Engineer: Which surface of Arabidopsis thaliana Protection of telomeres protein 1c (POT1C) does this antibody Fv cover?

Target: MAKKRDSPKLIKIKDAIKLINQEVSLIGIVLEQREPKQCRNNDWICTLRIIDDTYPSPGLTVNVYSRTLEQLPQIKNHDDMILFTRIKMQTFDSGKRVNAACSRWVSSFALFEGEDLILHADEDTSAVFVWDGTDAPPASILAK

Starting design: VH: QLQLQESGPGLVKPSETLSLTCTVSGDSISSSSYYWGWIRQPPGKGLEWIGEIYHSGSTYYNPSLKSRVTISVDTSKNQFSLKLSSVTAADTAVYYCARETSVDEWAGDYWFDYWGQGTLVTVSS VL: SYVLTQPPSVSVAPGQTARITCGGNNIGGESVHWYQQPPGQAPVVVVYFDKELPSGIPERFSGSNSGNTATLTISRVEAGDEAVYYCQVWDSSSDHYVFGGGTKLTVL

Structure prediction before any mutation:
Amino acid sequence: MAKKRDSPKLIKIKDAIKLINQEVSLIGIVLEQREPKQCRNNDWICTLRIIDDTYPSPGLTVNVYSRTLEQLPQIKNHDDMILFTRIKMQTFDSGKRVNAACSRWVSSFALFEGEDLILHADEDTSAVFVWDGTDAPPASILAK
Amino acid sequence: QLQLQESGPGLVKPSETLSLTCTVSGDSISSSSYYWGWIRQPPGKGLEWIGEIYHSGSTYYNPSLKSRVTISVDTSKNQFSLKLSSVTAADTAVYYCARETSVDEWAGDYWFDYWGQGTLVTVSS
Amino acid sequence: SYVLTQPPSVSVAPGQTARITCGGNNIGGESVHWYQQPPGQAPVVVVYFDKELPSGIPERFSGSNSGNTATLTISRVEAGDEAVYYCQVWDSSSDHYVFGGGTKLTVL
Repeated sequence: MAKKRDSPKLIKIKDAIKLINQEVSLIGIVLEQREPKQCRNNDWICTLRIIDDTYPSPGLTVNVYSRTLEQLPQIKNHDDMILFTRIKMQTFDSGKRVNAACSRWVSSFALFEGEDLILHADEDTSAVFVWDGTDAPPASILAK
Repeated sequence: QLQLQESGPGLVKPSETLSLTCTVSGDSISSSSYYWGWIRQPPGKGLEWIGEIYHSGSTYYNPSLKSRVTISVDTSKNQFSLKLSSVTAADTAVYYCARETSVDEWAGDYWFDYWGQGTLVTVSS
Repeated sequence: SYVLTQPPSVSVAPGQTARITCGGNNIGGESVHWYQQPPGQAPVVVVYFDKELPSGIPERFSGSNSGNTATLTISRVEAGDEAVYYCQVWDSSSDHYVFGGGTKLTVL
């Protein structure tokens, strides 16, 4: 009997952009970070653009929300990697654009500096883990 | 295709109530997470935000106008309306209605992505 | 209340780059939206959320925002870019939108 691979399994960005109104988990390289902003409800937002090997352009925009500025991802390098868990895929601009929202209620993230991802591709327990409850990333994502 | 159309009297006497309606077509006022706003522009001058309404009836108003402004929504007619009481010549302006949108359901910031053509209201005796 | 300061006018030659500024105390902590208003027409959003372009806005439009200044940049300016440009933020201290005074772009 084949094991179920959907929860909380990572998927590729090219597949995620087709899953509108669904929660997905994915990993990507941070190419761009906007300055944090305070929202009119007093939450904080920062906006990231991330890529993976399946979607190197234009990248996926992820809006990350937190209660405080200090809880936002602190991106140090544009090559840092980020793991998102249960982010919501959405459309906007009359359905012409896709982004994702990392809410402070159901989502989480884990940030890795590029050198911290020295992984053995055959290890499920590699140092990539910051998501509690995840089984293991797919091997194809770890090869990044 | 989304259209917003302002309607109402183009001439209002001082001390009376200015009343405008915005008719929304090509989208539902009650089926989206949009705010619906009113902005005015006196002739030759800049834009001034008046206020906005959510389809549930929740409102925000410009503090400088708040005592004279009422914005309301009629979801059955796909319309929202502006009433500005006790008008003077200073209230002469082009009045725009507009839709406000954001990047997702959690964003706290909105912008006006669609505007009506505007209607001039002149306050004169 | 919060004040946004824009220069009243900017003049540029065709093909050159126009930069329109919007000054405000710590405006870099706010989301800035930019509207183009051609003569006799309703405003149209050209940049939202500091630097995002709506569909249909040419890539020669761009925005930036940091510190006390947000900037709308139009490269390779064309005669059709002549308009008044407004910046806008939300003032959270009094829960209302604020527009800048507008900048008239003239293409000479």

Analyst: Mostly strands and adjoining loops, where arginines and lysines lie among aromatic side chains. Every structure and binding effect here is predicted by computation, with nothing measured at the bench. Numbering is sequential along each chain, and the baseline is the best design so far.

Engineer: How does light-chain G29Y, in CDR-L1, fare?

Analyst: It ranks higher and becomes the baseline. Glycine only grazes target K37 and Q38. Tyrosine rests against target W44 and forms a backbone-to-backbone hydrogen bond with Q38, probably anchoring the loop.

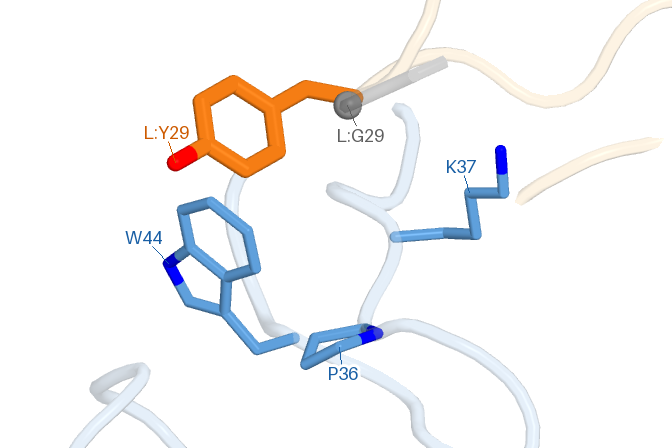
Light-chain G29Y beside target P36, K37 and W44, with the old residue gray, the new orange and the target blue. Each close-up shows one of several predicted models, with close polar atoms joined by dashes; the text follows the consensus of the predictions, so the two can differ.

Engineer: What about light-chain W90D, in CDR-L3?

Analyst: That candidate ranks lower. Both side chains lie against target R40, and aspartate adds a salt bridge. A broad ring apparently suits this arginine better than another charge.

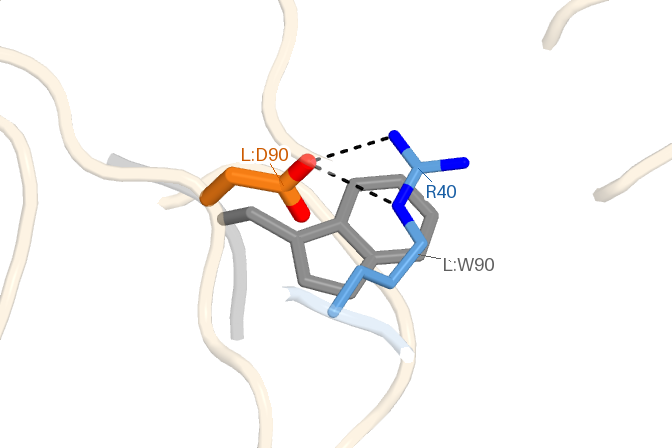
Light-chain W90D beside target R40.

Engineer: And heavy-chain D104N with light-chain K51M?

Analyst: The ranking holds about level, so the baseline stays. In CDR-H3, asparagine keeps the hydrogen bond to target Y65 but loses the one to N63. In CDR-L2, methionine removes a positive charge near target R34 but gives up a salt bridge to target E32. Gains and losses may cancel.

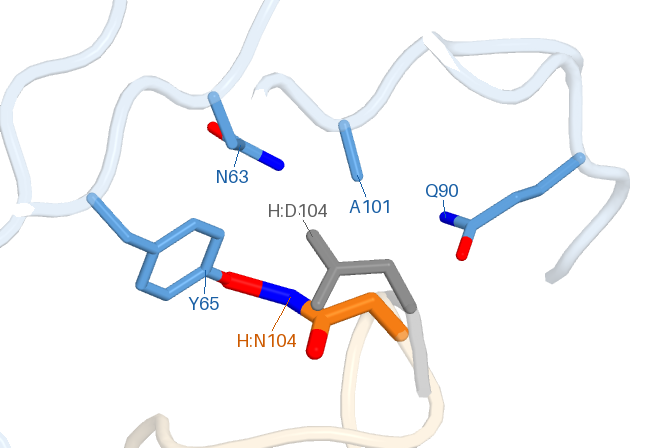
Heavy-chain D104N with target N63, Y65, Q90 and A101.

Engineer: What does light-chain K51Q/S55E do?

Analyst: It ranks about the same and is set aside. Glutamine makes the same trade as methionine. Further along CDR-L2, glutamate exchanges serine's hydrogen bonds to target D93 for a salt bridge with target K96, with no evident net benefit.

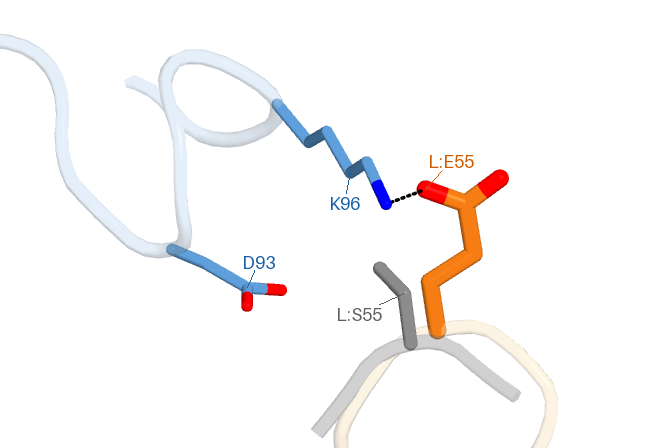
Light-chain S55E with target D93 and K96.

Engineer: And light-chain K51E/L53R?

Analyst: This pair ranks higher and carries forward. Glutamate forms a salt bridge with target R34, where lysine placed a like charge. Arginine keeps leucine's backbone hydrogen bond to target R97. The charge reversal is the likelier cause, though neither edit appears alone.

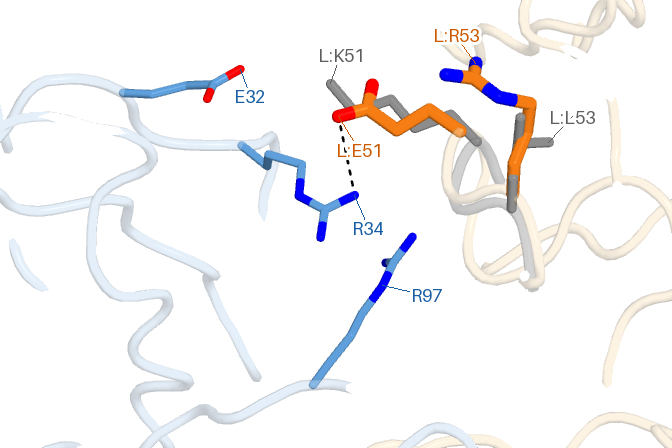
Light-chain K51E/L53R with target E32, R34 and R97.

Engineer: How does heavy-chain A107N, in CDR-H3, compare?

Analyst: It roughly ties, so alanine stays. Alanine touches target N41, whereas asparagine lies against target Y65 and hydrogen-bonds to it through the backbone. Meanwhile, heavy-chain V103 loses contact with target F92, perhaps offsetting any gain.

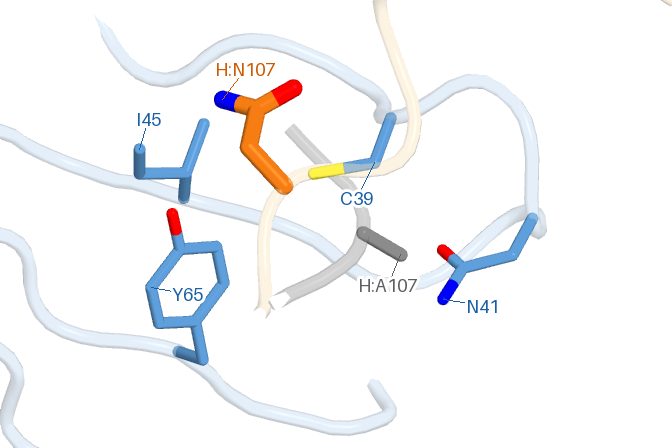
Heavy-chain A107N among target C39, N41, I45 and Y65.

Engineer: What about heavy-chain V103Y, in the same loop?

Analyst: Tyrosine ranks higher and joins the baseline. Both residues sit against target F92, so the contacts alone don't explain the gain. An aromatic ring may cover that surface more fully.

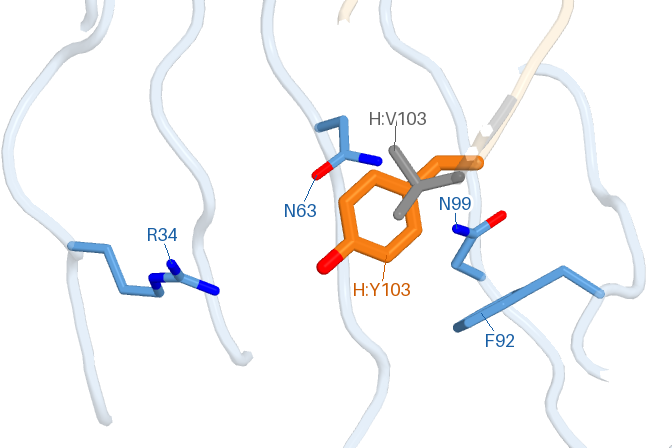
Heavy-chain V103Y with target R34, N63, F92 and N99.

Engineer: And heavy-chain Y35K/S102K?

Analyst: The rank is essentially unchanged, and neither edit is kept. In CDR-H1, lysine puts a like charge near target R40, which tyrosine only brushes. In CDR-H3, serine's faint contact with target F92 gives way to a lysine with no steady partner.

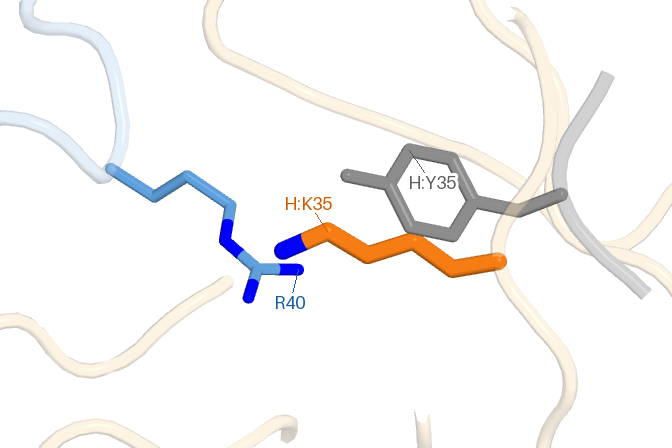
Heavy-chain Y35K near target R40.

Engineer: Where does heavy-chain A107Y land?

Analyst: Lower than the baseline. Tyrosine keeps alanine's contact with target N41 and adds Y65 and W105. However, heavy-chain W106 loses its packing against target Y65, S103 and W105, suggesting that the new ring displaces its neighbour.

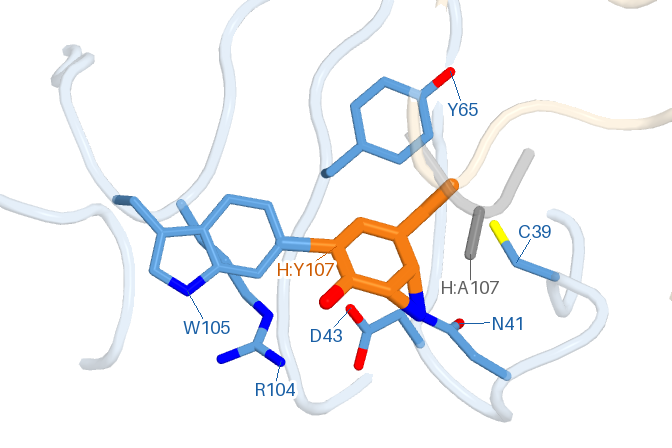
Heavy-chain A107Y with target residues including N41, Y65 and W105.

Engineer: What happens with light-chain G28W/E52K?

Analyst: The candidate ranks far lower. In the baseline, glycine's backbone hydrogen-bonds to target K37, and glutamate pairs with target R34 and R97. The edited Fv cannot be placed reliably, so its contacts are unknown. Crowding in CDR-L1 and charge repulsion in CDR-L2 are both plausible.

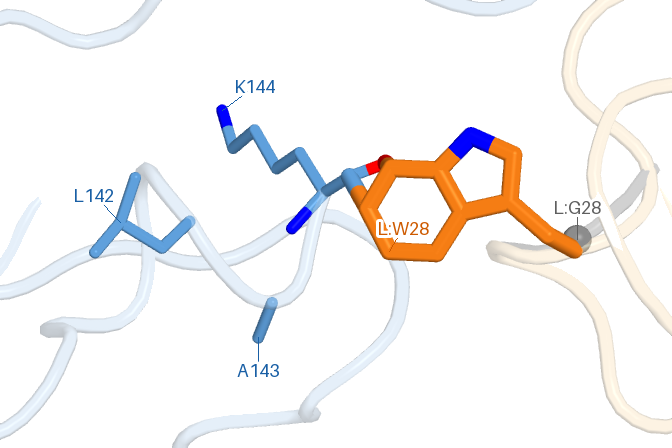
Light-chain G28W with target L142, A143 and K144, the old binder superimposed on the new pose.

Engineer: And light-chain E30K/E52D?

Analyst: It ranks higher, giving a new baseline. Lysine preserves CDR-L1's backbone hydrogen bond to target K37. The shorter aspartate keeps the salt bridge to target R34 but loses R97. Nearby, light-chain F49 gains contact with target I45, so CDR-L2 may settle better, but the credit cannot be assigned to either edit.

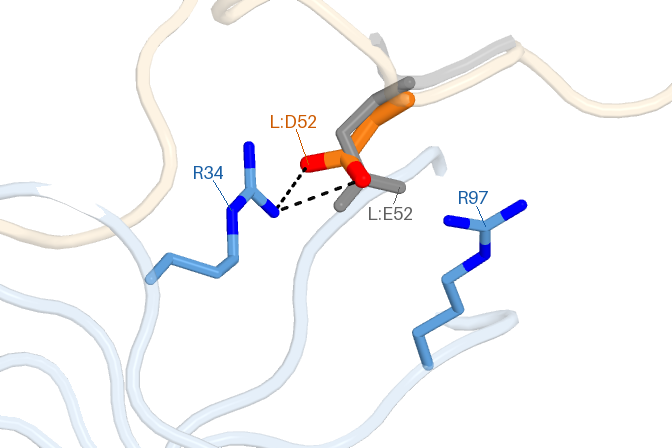
Light-chain E52D with target R34 and R97.

Engineer: How about light-chain Y48I/D52W?

Analyst: Together they rank lower. The framework tyrosine's hydrogen bond to target R97 and the aspartate's salt bridge to target R34 both give way to packing against target F92. Hydrophobic contact seems a poor substitute for those polar interactions.

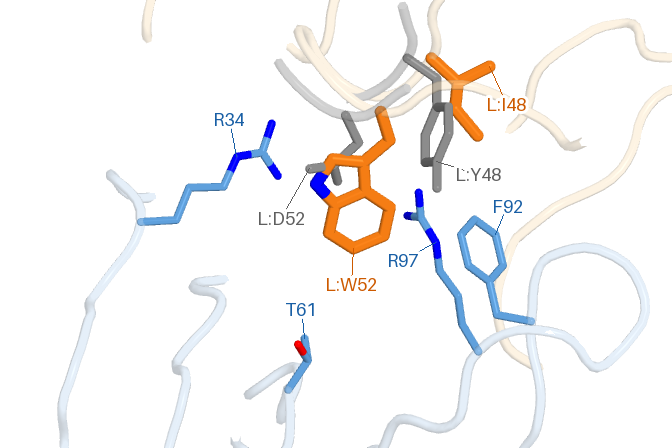
Light-chain Y48I/D52W with target R34, T61, F92 and R97.

Engineer: What does heavy-chain A107Y do on the present baseline?

Analyst: It ranks slightly lower. Tyrosine retains alanine's backbone hydrogen bond to target Y65 and adds packing against I45 and Y65. But heavy-chain Y103 loses its hydrogen bond to target Q90, and heavy-chain D104 its packing against target Y65 and A101. Again, bulk seems to cost the neighbours.

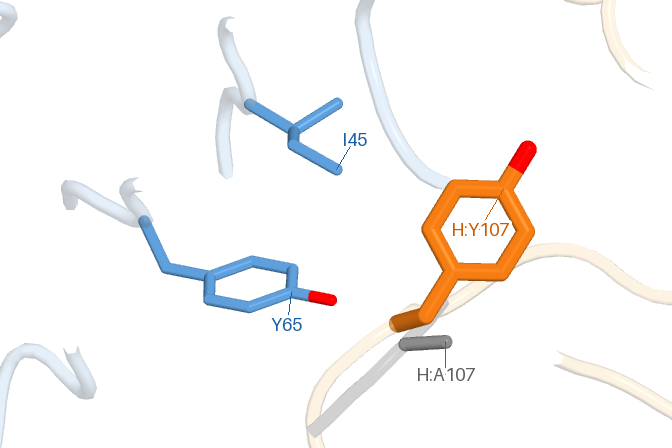
Heavy-chain A107Y beside target I45 and Y65.

Engineer: And heavy-chain Y35V/E105H?

Analyst: It comes out about even, and the baseline stands. Neither new residue touches the target steadily, so tyrosine's marginal contact with target R40 and glutamate's salt bridge to target K88 disappear. New CDR-H3 backbone hydrogen bonds to target R40 and N41 may compensate.

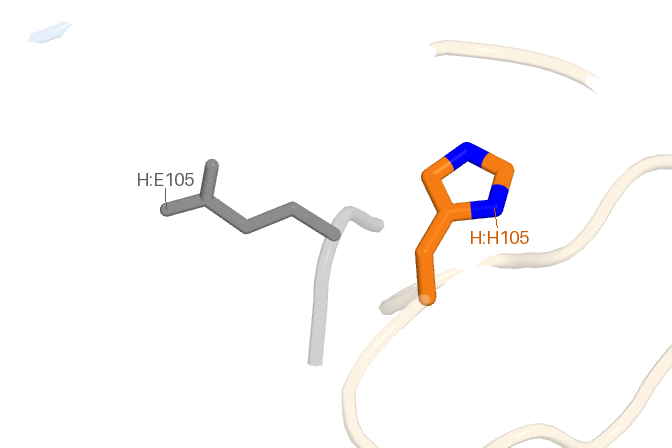
Heavy-chain E105H, the old binder superimposed on the new pose, with no target residue close enough to draw.

Engineer: Which design is best overall?

Analyst: The one carrying heavy-chain V103Y and light-chain G29Y/E30K/K51E/E52D/L53R. It ranks far higher than the start, and its interface is confidently predicted.

Final design: VH: QLQLQESGPGLVKPSETLSLTCTVSGDSISSSSYYWGWIRQPPGKGLEWIGEIYHSGSTYYNPSLKSRVTISVDTSKNQFSLKLSSVTAADTAVYYCARETSYDEWAGDYWFDYWGQGTLVTVSS VL: SYVLTQPPSVSVAPGQTARITCGGNNIGYKSVHWYQQPPGQAPVVVVYFDEDRPSGIPERFSGSNSGNTATLTISRVEAGDEAVYYCQVWDSSSDHYVFGGGTKLTVL

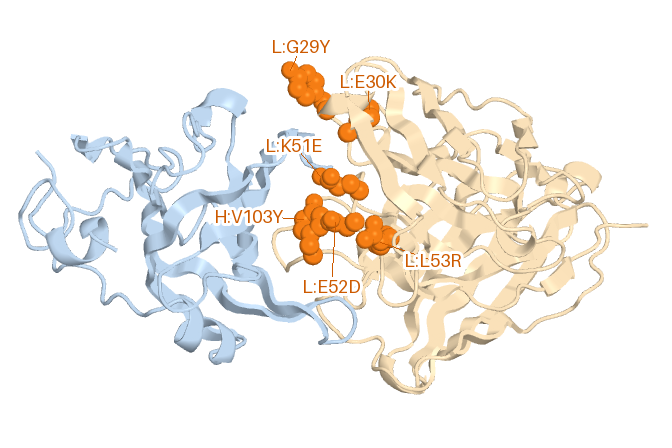
The final complex, with the target pale blue, the binder pale orange and side chains that differ from the start as orange spheres.

Engineer: So what does this target want from a binder?

Analyst: The predictions favor acidic side chains at light-chain 50 to 52, facing target K37 and R34. They also favor aromatics: light-chain Y29 against target W44, heavy-chain Y103 against target I45 in the final model, heavy-chain W106 over target Y65 and W105, and light-chain W90 with heavy-chain Y110 against target R40. Light-chain Y48 and heavy-chain D104 add hydrogen bonds to target R97 and Y65, respectively. Light-chain 30 and 53 bond through their backbones and appear to tolerate positive charge.

The predictions disfavor trading light-chain W90 for aspartate, even with a salt bridge on offer, or enlarging heavy-chain A107 to tyrosine. They also favor keeping light-chain 28 small, 48 a tyrosine and 52 acidic, though that evidence comes from paired edits.